# Reading an Antibody Interface on Aegerolysin Aa-Pri1

Let's begin with a tyrosine. It sits in a loop of the target, and both chains of our antibody reach it. The target is aegerolysin Aa-Pri1, from the mushroom Sparassis, and the binder is an antibody Fv, a heavy and a light variable domain.

Target: MGYSQWVSITLQNSSGQDIQTANVNLPWGKFYADDNKGRDIPASSVVDQDVPAGDSFTVYSCGREDSPTGTEGSFDVVDASSGAVIRTISWHCPYVGDNTFKLLDSNDAWAVDTSGFSQHGALGQITVAFSQF

Starting design, heavy chain and light chain: VH: EVQLQESGPSLVKPSQTLSLTCSVTGDSVASDVWSWIRKFPGNKLEYMGYIDDDARTYYHPSLKSRISITRDTSKNQHYLQLSSVTTEDTATYYCANNGGRYWGEGTLVTVSA VL: DIVLTQSPATLSVTPGDSVSLSCRASQSVHKFLHWYQQKSHESPRLLIKYISELESGIPSRFSGSGSGTDFTLSINSVETEDFGMYFCQQVLLLPITFGGGTKLEIK

Predicted complex (target, then binder):
Amino acid sequence: MGYSQWVSITLQNSSGQDIQTANVNLPWGKFYADDNKGRDIPASSVVDQDVPAGDSFTVYSCGREDSPTGTEGSFDVVDASSGAVIRTISWHCPYVGDNTFKLLDSNDAWAVDTSGFSQHGALGQITVAFSQF
Amino acid sequence: EVQLQESGPSLVKPSQTLSLTCSVTGDSVASDVWSWIRKFPGNKLEYMGYIDDDARTYYHPSLKSRISITRDTSKNQHYLQLSSVTTEDTATYYCANNGGRYWGEGTLVTVSA
Amino acid sequence: DIVLTQSPATLSVTPGDSVSLSCRASQSVHKFLHWYQQKSHESPRLLIKYISELESGIPSRFSGSGSGTDFTLSINSVETEDFGMYFCQQVLLLPITFGGGTKLEIK
């Protein structure tokens, strides 16, 4: 059950600047490695991860096996050189209710597009593409 | 619109296997978590278990030796089997989706000699 | 297993009365407490999720409150269609468990 509430968030850096994950929070659920929900990783393996210009990085999260709490969390994507927040990514894939996936904190220097959201079941594979004006 | 409907026998003899089908319309069985819940005489509800979108199962510990939940994605159905039934298994059986937004109408199964 | 204890077992009221139903958990369930309604000869219907969030299509006379181990379902001005059983459910830990229910009946 808990593994059925999941999200994979691919940060696609289509800009000329390096971006980085920061301020990771996961009140419910767990992070996991690659496509293997049995391979837990700590929040410290998700925070401060560089996504060089032209590269991608994927964050995986799901509910815990013994708890139908789903996954609920957030992290910032920042400009790696300045530390300025580009967007805060926030998600909730609940056991009960609809999924949510939000981009918070608007940075006018960056265009950010999201695809892949599913309202029911798992959140699914979501791509968040970053580019500059 | 998602709809669920239970089907199967209304009377089962002790020691036999209770087999129920949940037919799903309006959504794919492969894309959600599907649960079985039963309501005993006296209004006690028991969560029996689930099958998820990767066909992994969970069973209530008190039932784990006797229960099987399976699915057939081509028929868009999922199934409950409960072996070695006794009169204490008499209940109304419901299928439901993830989180319990959609429930079947329920089917009363009586276990009696 | 997390035990949910509902009280009272039966609550007799006249339409127009306001009522509160109690659910207590044997340990903290954080926000993972839901409420269901079940009328005679019907399936359970989700009313309130995560303590206080009304499910779509549920009238605003229903509300939920509480935290941790003590939870309340309130119905402001009971209508004739509200009579039936009410169950709380915890979804913090497997196995998922339900309270024993409160029967709301006409006086």

Residues are numbered by simple position along each chain, not by an antibody scheme. Every structure here is a computed model, and every verdict on binding is read from such models; nothing has been tested at the bench.

That tyrosine is target Y95. In the starting model, heavy-chain N98 and G99 meet it from CDR-H3, while light-chain V91 and I96 pack against it from CDR-L3. Around it, heavy-chain Y50 covers target M1, heavy-chain R101 pairs with target D98, light-chain K31 pairs with target E72, and light-chain F32 lies on target W28 and T69. In each round we change the parent, the best design so far, and ask what happens.

## Round 1: heavy-chain S31D + light-chain V91A

The variant with heavy-chain S31D and light-chain V91A has a higher predicted target affinity than the parent, so it becomes the new parent.

Heavy-chain residue 31, in CDR-H1, has no steady contact with the target as serine or as aspartate. Light-chain residue 91, in CDR-L3, changes more visibly: valine packs on target P68 and Y95, while the smaller alanine only grazes them and T69. Elsewhere, light-chain Y50 loses its packing on target P94, and light-chain I96 loses M1. Contacts go down while the prediction goes up, so they do not explain this gain, and we can't say which substitution earns it.

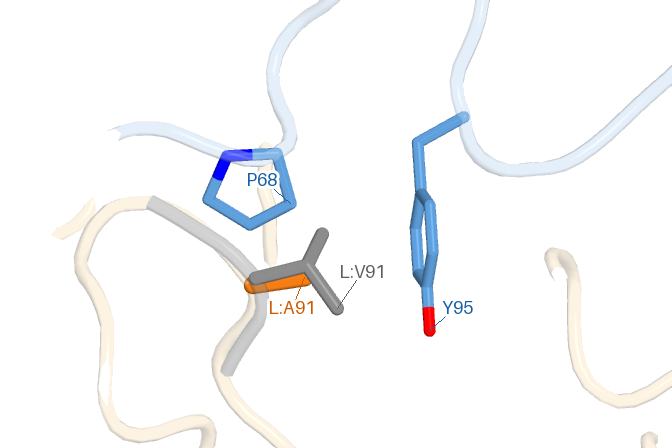
Light-chain V91A, shown with target residues P68 and Y95; the old side chain is gray, the new one orange and the target blue. Dashes in these pictures mark polar contacts in a single prediction; the text follows the consensus of the predictions, so the two can differ.

## Round 2: light-chain Y50F + light-chain L93E

Probably, light-chain Y50F + L93E leaves the binder holding the target about as tightly as before. The parent stays.

Light-chain Y50, in CDR-L2, packs on target V96 and its side chain hydrogen-bonds to the V96 backbone. Phenylalanine has no hydroxyl, and that bond goes; the ring now packs on target H92 and P94 instead. In CDR-L3, light-chain L93 sits at the edge of D66 and P68, and glutamate makes only a light touch on P68. The new ring contacts perhaps make up for the lost hydrogen bond.

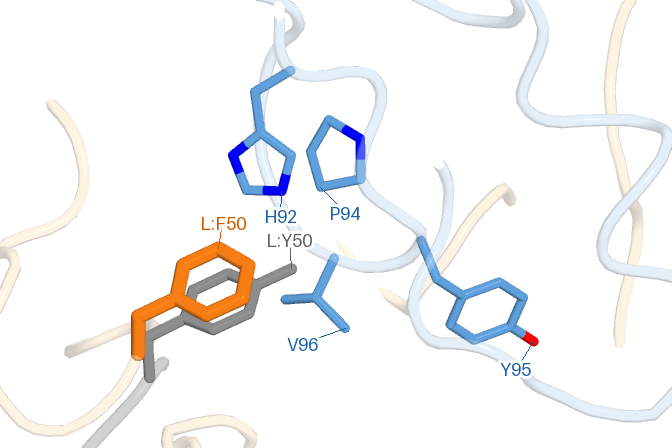
Light-chain Y50F, shown with target residues H92, P94, Y95 and V96.

## Round 3: light-chain A91R + light-chain L94Y

Following light-chain A91R + L94Y, the modelled complex shows badly impaired binding. The parent stays.

Both residues are in CDR-L3. In the parent, A91 lies lightly against target P68, T69 and Y95, and L94 packs on D66 and P68. With both substitutions, the model no longer settles on a reliable placement, so there are no new contacts to interpret. A long, charged arginine may be hard to fit where a small alanine sat, but the pair is tested together and the tyrosine could share the blame.

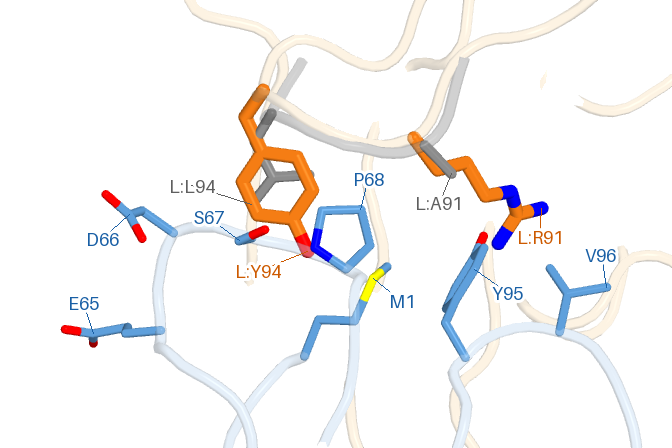
Light-chain L94Y and A91R, laid onto the earlier design's pose, with target residues M1, E65, D66, S67, P68, Y95 and V96.

## Round 4: heavy-chain Y50I + light-chain F32Y

The variant with heavy-chain Y50I and light-chain F32Y has a far lower predicted target affinity than the parent, which stays in place.

Heavy-chain Y50, in CDR-H2, packs on target M1 and hydrogen-bonds to its backbone through the side chain. Isoleucine keeps the packing but has no hydroxyl, so the bond disappears. In CDR-L1, light-chain Y32 keeps the packing of F32 on target W28 and T69 and adds hydrogen bonds to W28 and E72. Meanwhile, heavy-chain D53 loses its bond to S4 and heavy-chain N98 its packing on Y95. The new bonds on the light side apparently don't repay the losses on the heavy side.

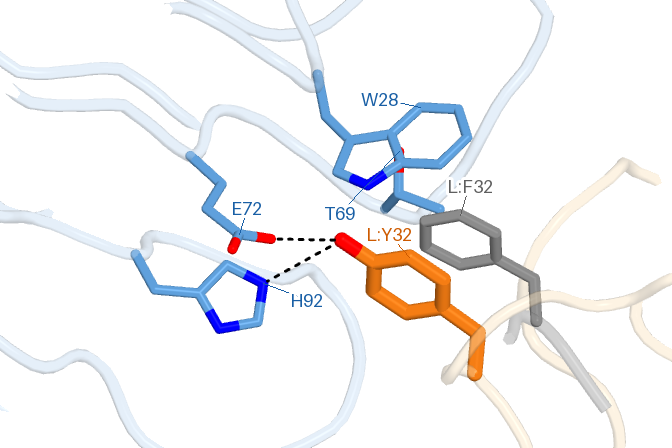
Light-chain F32Y, shown with target residues W28, T69, E72 and H92.

## Round 5: heavy-chain R101Q + light-chain A91F

Probably, heavy-chain R101Q + light-chain A91F leaves the binder holding the target less tightly. The parent is unchanged.

Heavy-chain R101, in CDR-H3, forms a salt bridge with target D98. Glutamine is neutral and cannot, and it merely brushes V96 and G97. Light-chain F91 packs on target P68 and Y95, more firmly than alanine did, but light-chain I96 gives up its own packing on Y95. Heavy-chain D52 also gains a hydrogen bond to the M1 backbone. The lost charge pair is a plausible cause, though the two substitutions are not separated.

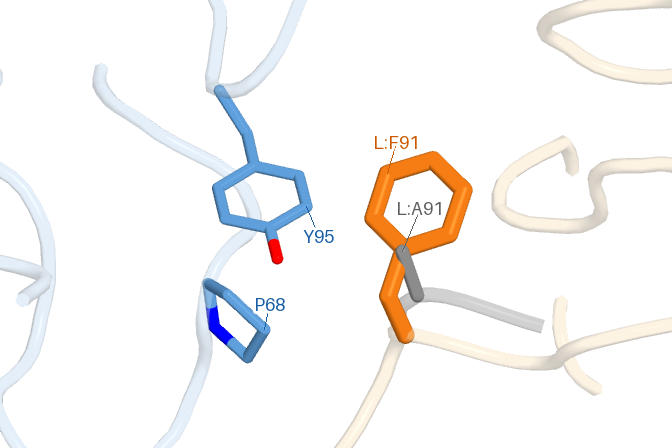
Light-chain A91F, shown with target residues P68 and Y95.

## Round 6: light-chain F32G + light-chain I96H

Following light-chain F32G + I96H, the modelled complex shows badly impaired binding. We keep the parent.

F32, in CDR-L1, packs on target W28 and T69; I96, in CDR-L3, packs on P68 and Y95. The variant has no dependable pose, so neither new residue can be assigned a contact. Glycine has no side chain to replace the phenylalanine ring, which may weaken the hold on W28. Histidine is also more polar than isoleucine, and the round can't divide the damage between them.

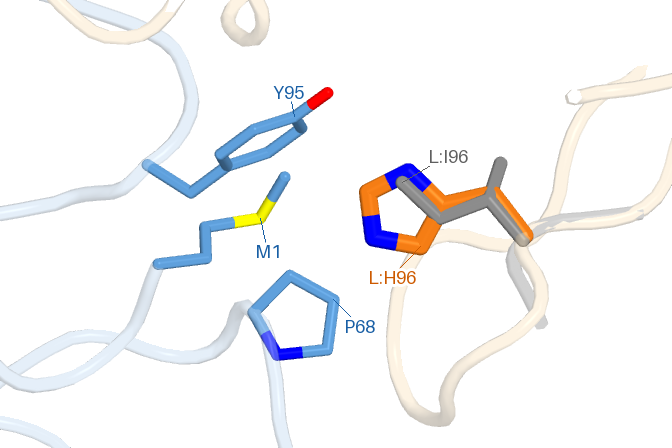
Light-chain I96H, laid onto the earlier design's pose, with target residues M1, P68 and Y95.

## Round 7: heavy-chain Y50F + light-chain F32Y

The variant with heavy-chain Y50F and light-chain F32Y has a lower predicted target affinity than the parent, which therefore stays.

Compare this with round 4: the light-chain substitution is the same, and only the heavy-chain replacement differs. F50 still packs on target M1 but loses the hydrogen bond to its backbone. Light-chain Y32 still packs on W28 and T69, this time without new hydrogen bonds. The predicted drop is smaller than with isoleucine, which suggests that an aromatic ring at heavy-chain 50 is worth keeping even without its hydroxyl.

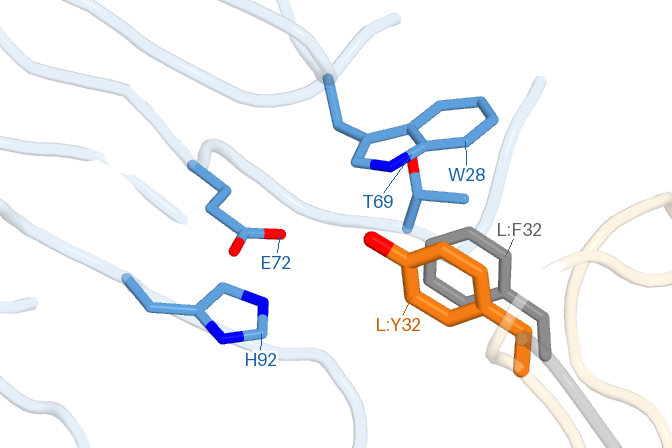
Light-chain F32Y, shown with target residues W28, T69, E72 and H92.

## Round 8: heavy-chain R56I + heavy-chain R101A

Probably, heavy-chain R56I + R101A leaves the binder holding the target less tightly. The parent stays.

R56, in CDR-H2, packs on target Y3, and isoleucine finds no steady partner. R101, in CDR-H3, loses its salt bridge with D98, since alanine has no charge to offer. Heavy-chain Y50 also loses its packing on M1, and heavy-chain D53 its hydrogen bond to S4. Losing two arginine contacts at once probably loosens the heavy-chain side, but we can't rank the two.

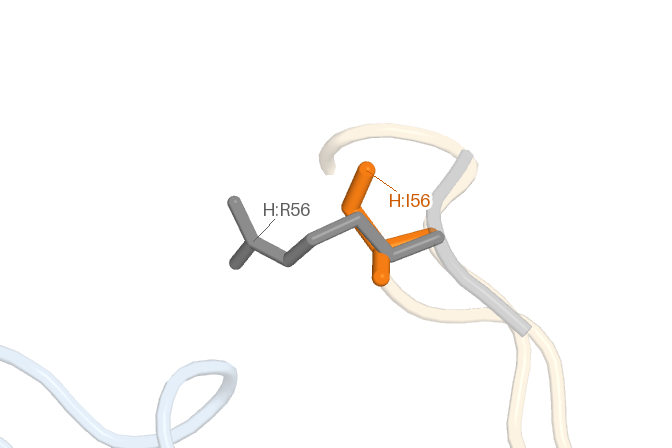
Heavy-chain R56I, with the old binder laid onto the new pose; no target residue is close enough to be drawn.

## Round 9: light-chain F32T + light-chain L92Y

Following light-chain F32T + L92Y, the modelled complex shows badly impaired binding, and the parent is retained.

Both parent residues pack on target W28, F32 from CDR-L1 and L92 from CDR-L3. L92 also uses its backbone to hydrogen-bond to S67. In the variant, the pose is too uncertain to read contacts from. Threonine is small and not aromatic, so it likely makes a poor substitute for F32 against tryptophan; what tyrosine does at 92 remains unclear.

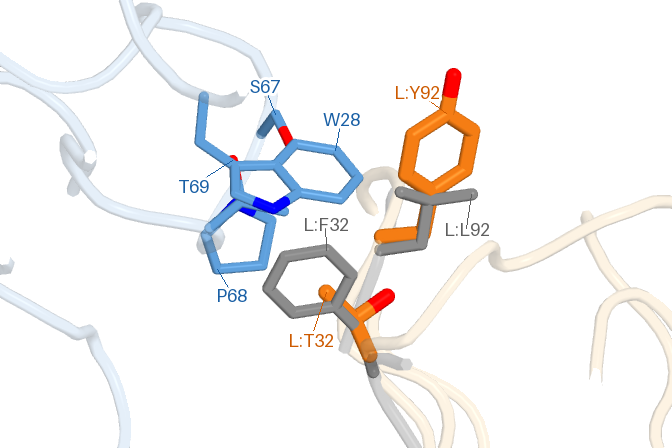
Light-chain L92Y and F32T, shown with target residues W28, S67, P68 and T69.

## Round 10: heavy-chain Y50V + light-chain K31R

The variant with heavy-chain Y50V and light-chain K31R has a far lower predicted target affinity than the parent, so nothing is carried forward.

Heavy-chain Y50 is again the residue that holds target M1, by packing and by a hydrogen bond to its backbone. Light-chain K31, in CDR-L1, makes a salt bridge with target E72. The model gives the variant no trustworthy placement. Arginine keeps the positive charge of lysine, whereas valine loses both ring and hydroxyl, so the heavy-chain substitution is the likelier culprit.

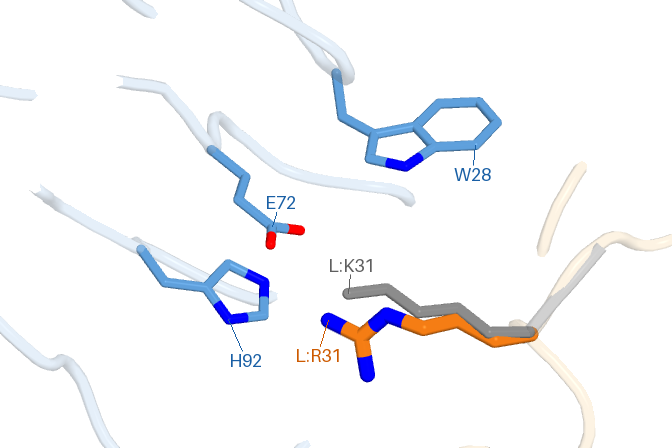
Light-chain K31R, laid onto the earlier design's pose, with target residues W28, E72 and H92.

## Round 11: light-chain F32P + light-chain Y50L

Probably, light-chain F32P + Y50L leaves the binder holding the target much less tightly. The parent remains.

F32 gives its packing on target W28 and T69, and Y50 its packing on V96 and its bond to the V96 backbone. Neither replacement has a contact we can trust, because the predicted pose is unreliable. Both substitutions remove an aromatic ring, which may be the common problem. Recall that light-chain Y50F, which keeps the ring, came through round 2 about level.

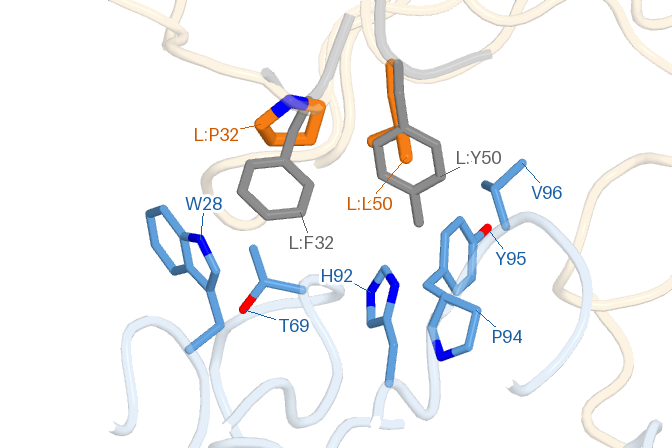
Light-chain Y50L and F32P, laid onto the earlier design's pose, with target residues W28, T69, H92, P94, Y95 and V96.

## Round 12: heavy-chain D52S + light-chain H34D

Following heavy-chain D52S + light-chain H34D, the modelled complex shows impaired binding. The parent stays.

Heavy-chain D52, in CDR-H2, lightly touches target M1 and S4; serine touches only S4. Light-chain H34, in CDR-L1, packs on V96, while aspartate scarcely reaches it. Light-chain Y50 gains packing on P94, without rescuing the prediction. A charged aspartate is probably a poor match for a greasy valine, though D52S may contribute too.

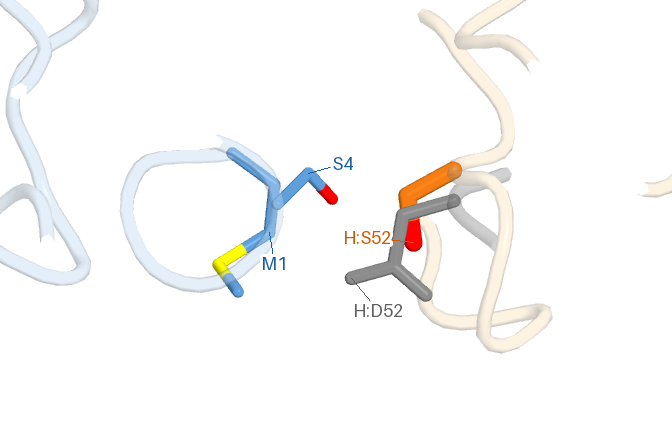
Heavy-chain D52S, shown with target residues M1 and S4.

## Round 13: heavy-chain R56K + light-chain F32Y

The variant with heavy-chain R56K and light-chain F32Y has a lower predicted target affinity than the parent, which holds its place.

Heavy-chain R56 packs on target Y3, and lysine, though also positive, keeps no steady contact. Light-chain Y32 retains the packing on W28 and T69 and adds a hydrogen bond to the T69 backbone. So positive charge alone does not seem to preserve what arginine does at 56, and the added bond at 32 does not make up the difference.

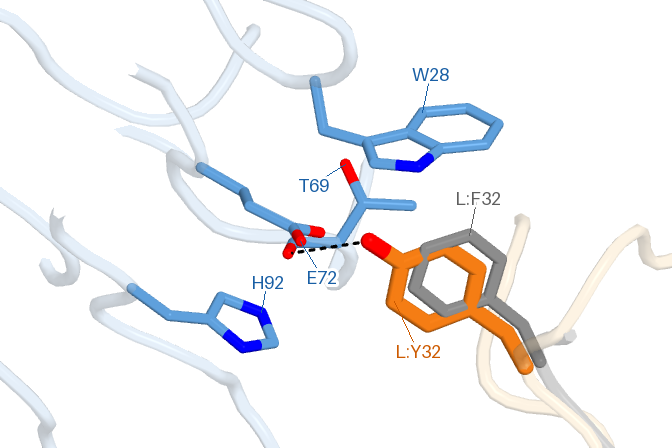
Light-chain F32Y, shown with target residues W28, T69, E72 and H92.

## Round 14: heavy-chain N98F + light-chain K31R

Probably, heavy-chain N98F + light-chain K31R leaves the binder holding the target more tightly. This variant becomes the new parent.

Heavy-chain N98, in CDR-H3, packs on target Y95. Phenylalanine packs on Y95 too, and also on M1 and P68. Light-chain R31 keeps the salt bridge with E72 and adds a hydrogen bond to H92. There is a cost: light-chain I96 loses its packing on P68 and Y95. The larger aromatic surface at 98 plausibly helps, but the arginine may deserve part of the credit.

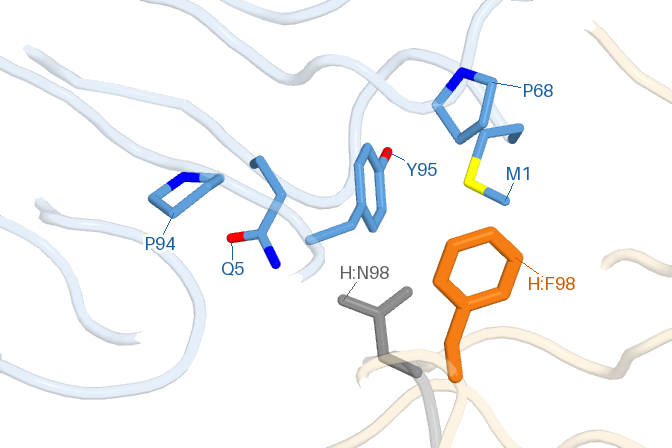
Heavy-chain N98F, shown with target residues M1, Q5, P68, P94 and Y95.

## Round 15: heavy-chain V33F + light-chain L94F

Following heavy-chain V33F + light-chain L94F, the modelled complex shows greatly improved binding, and the pair is carried forward.

Heavy-chain V33, in CDR-H1, packs on target Y95; phenylalanine packs on S4 and G121 instead. Light-chain L94, in CDR-L3, packs on P68, whereas F94 packs on D66, S67 and P68, with a backbone-to-backbone hydrogen bond to D66. Heavy-chain Y50 now packs on and hydrogen-bonds to S4, and heavy-chain D52 bonds to S4 as well. Heavy-chain D53 loses its S4 bond, and light-chain R31 its bond to H92. Two larger aromatic side chains probably widen the contact, but their shares can't be separated.

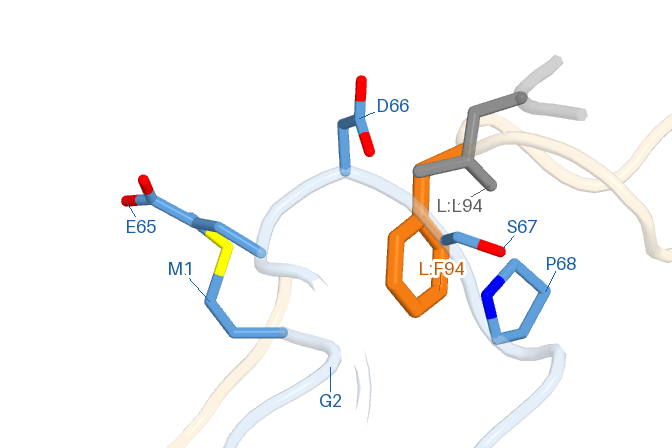
Light-chain L94F, shown with target residues M1, G2, E65, D66, S67 and P68.

## The design we end with

The last parent is the overall best, predicted to bind far better than the start. It carries heavy-chain S31D, V33F and N98F, and light-chain K31R, V91A and L94F.

Final design, heavy chain and light chain: VH: EVQLQESGPSLVKPSQTLSLTCSVTGDSVADDFWSWIRKFPGNKLEYMGYIDDDARTYYHPSLKSRISITRDTSKNQHYLQLSSVTTEDTATYYCANFGGRYWGEGTLVTVSA VL: DIVLTQSPATLSVTPGDSVSLSCRASQSVHRFLHWYQQKSHESPRLLIKYISELESGIPSRFSGSGSGTDFTLSINSVETEDFGMYFCQQALLFPITFGGGTKLEIK

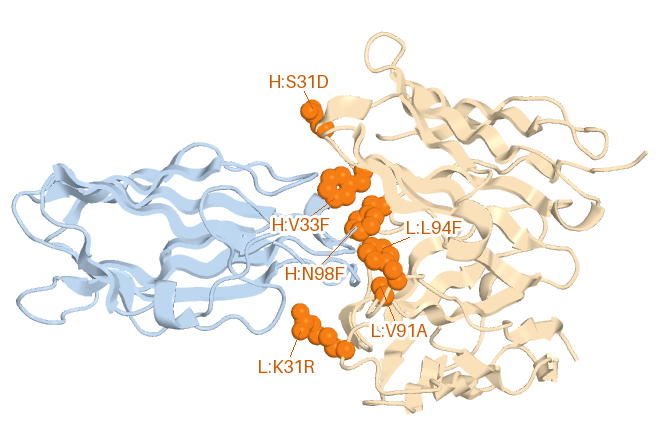
The whole final complex, target pale blue and binder pale orange, with side chains that differ from the start as orange spheres.

## What this target wants from a binder

The predictions favor aromatic side chains at several positions. Light-chain 32 wants phenylalanine against target W28 and T69: glycine, threonine and proline all appear in rounds that collapse, and tyrosine never appears in a winning one, though always with a partner substitution. Heavy-chain 50 wants tyrosine, with phenylalanine a milder loss than isoleucine. Light-chain 50 seems to need a ring more than a hydroxyl. Phenylalanine at heavy-chain 33 and 98 and light-chain 94 belongs to the improved designs, always as part of a pair.

Charge matters at the edges. Keep arginine at heavy-chain 101 to face target D98, and a positive residue at light-chain 31 to face E72; arginine serves there in the final design. Heavy-chain 56 also favors arginine, on the evidence of two paired rounds.

Around target Y95, keep light-chain 91 small, since both arginine and phenylalanine appear in losing pairs, and keep light-chain 96 greasy. Be wary of an acid at light-chain 34 near V96. These remain lessons about predictions, and the paired substitutions are worth separating before anyone leans on them too hard.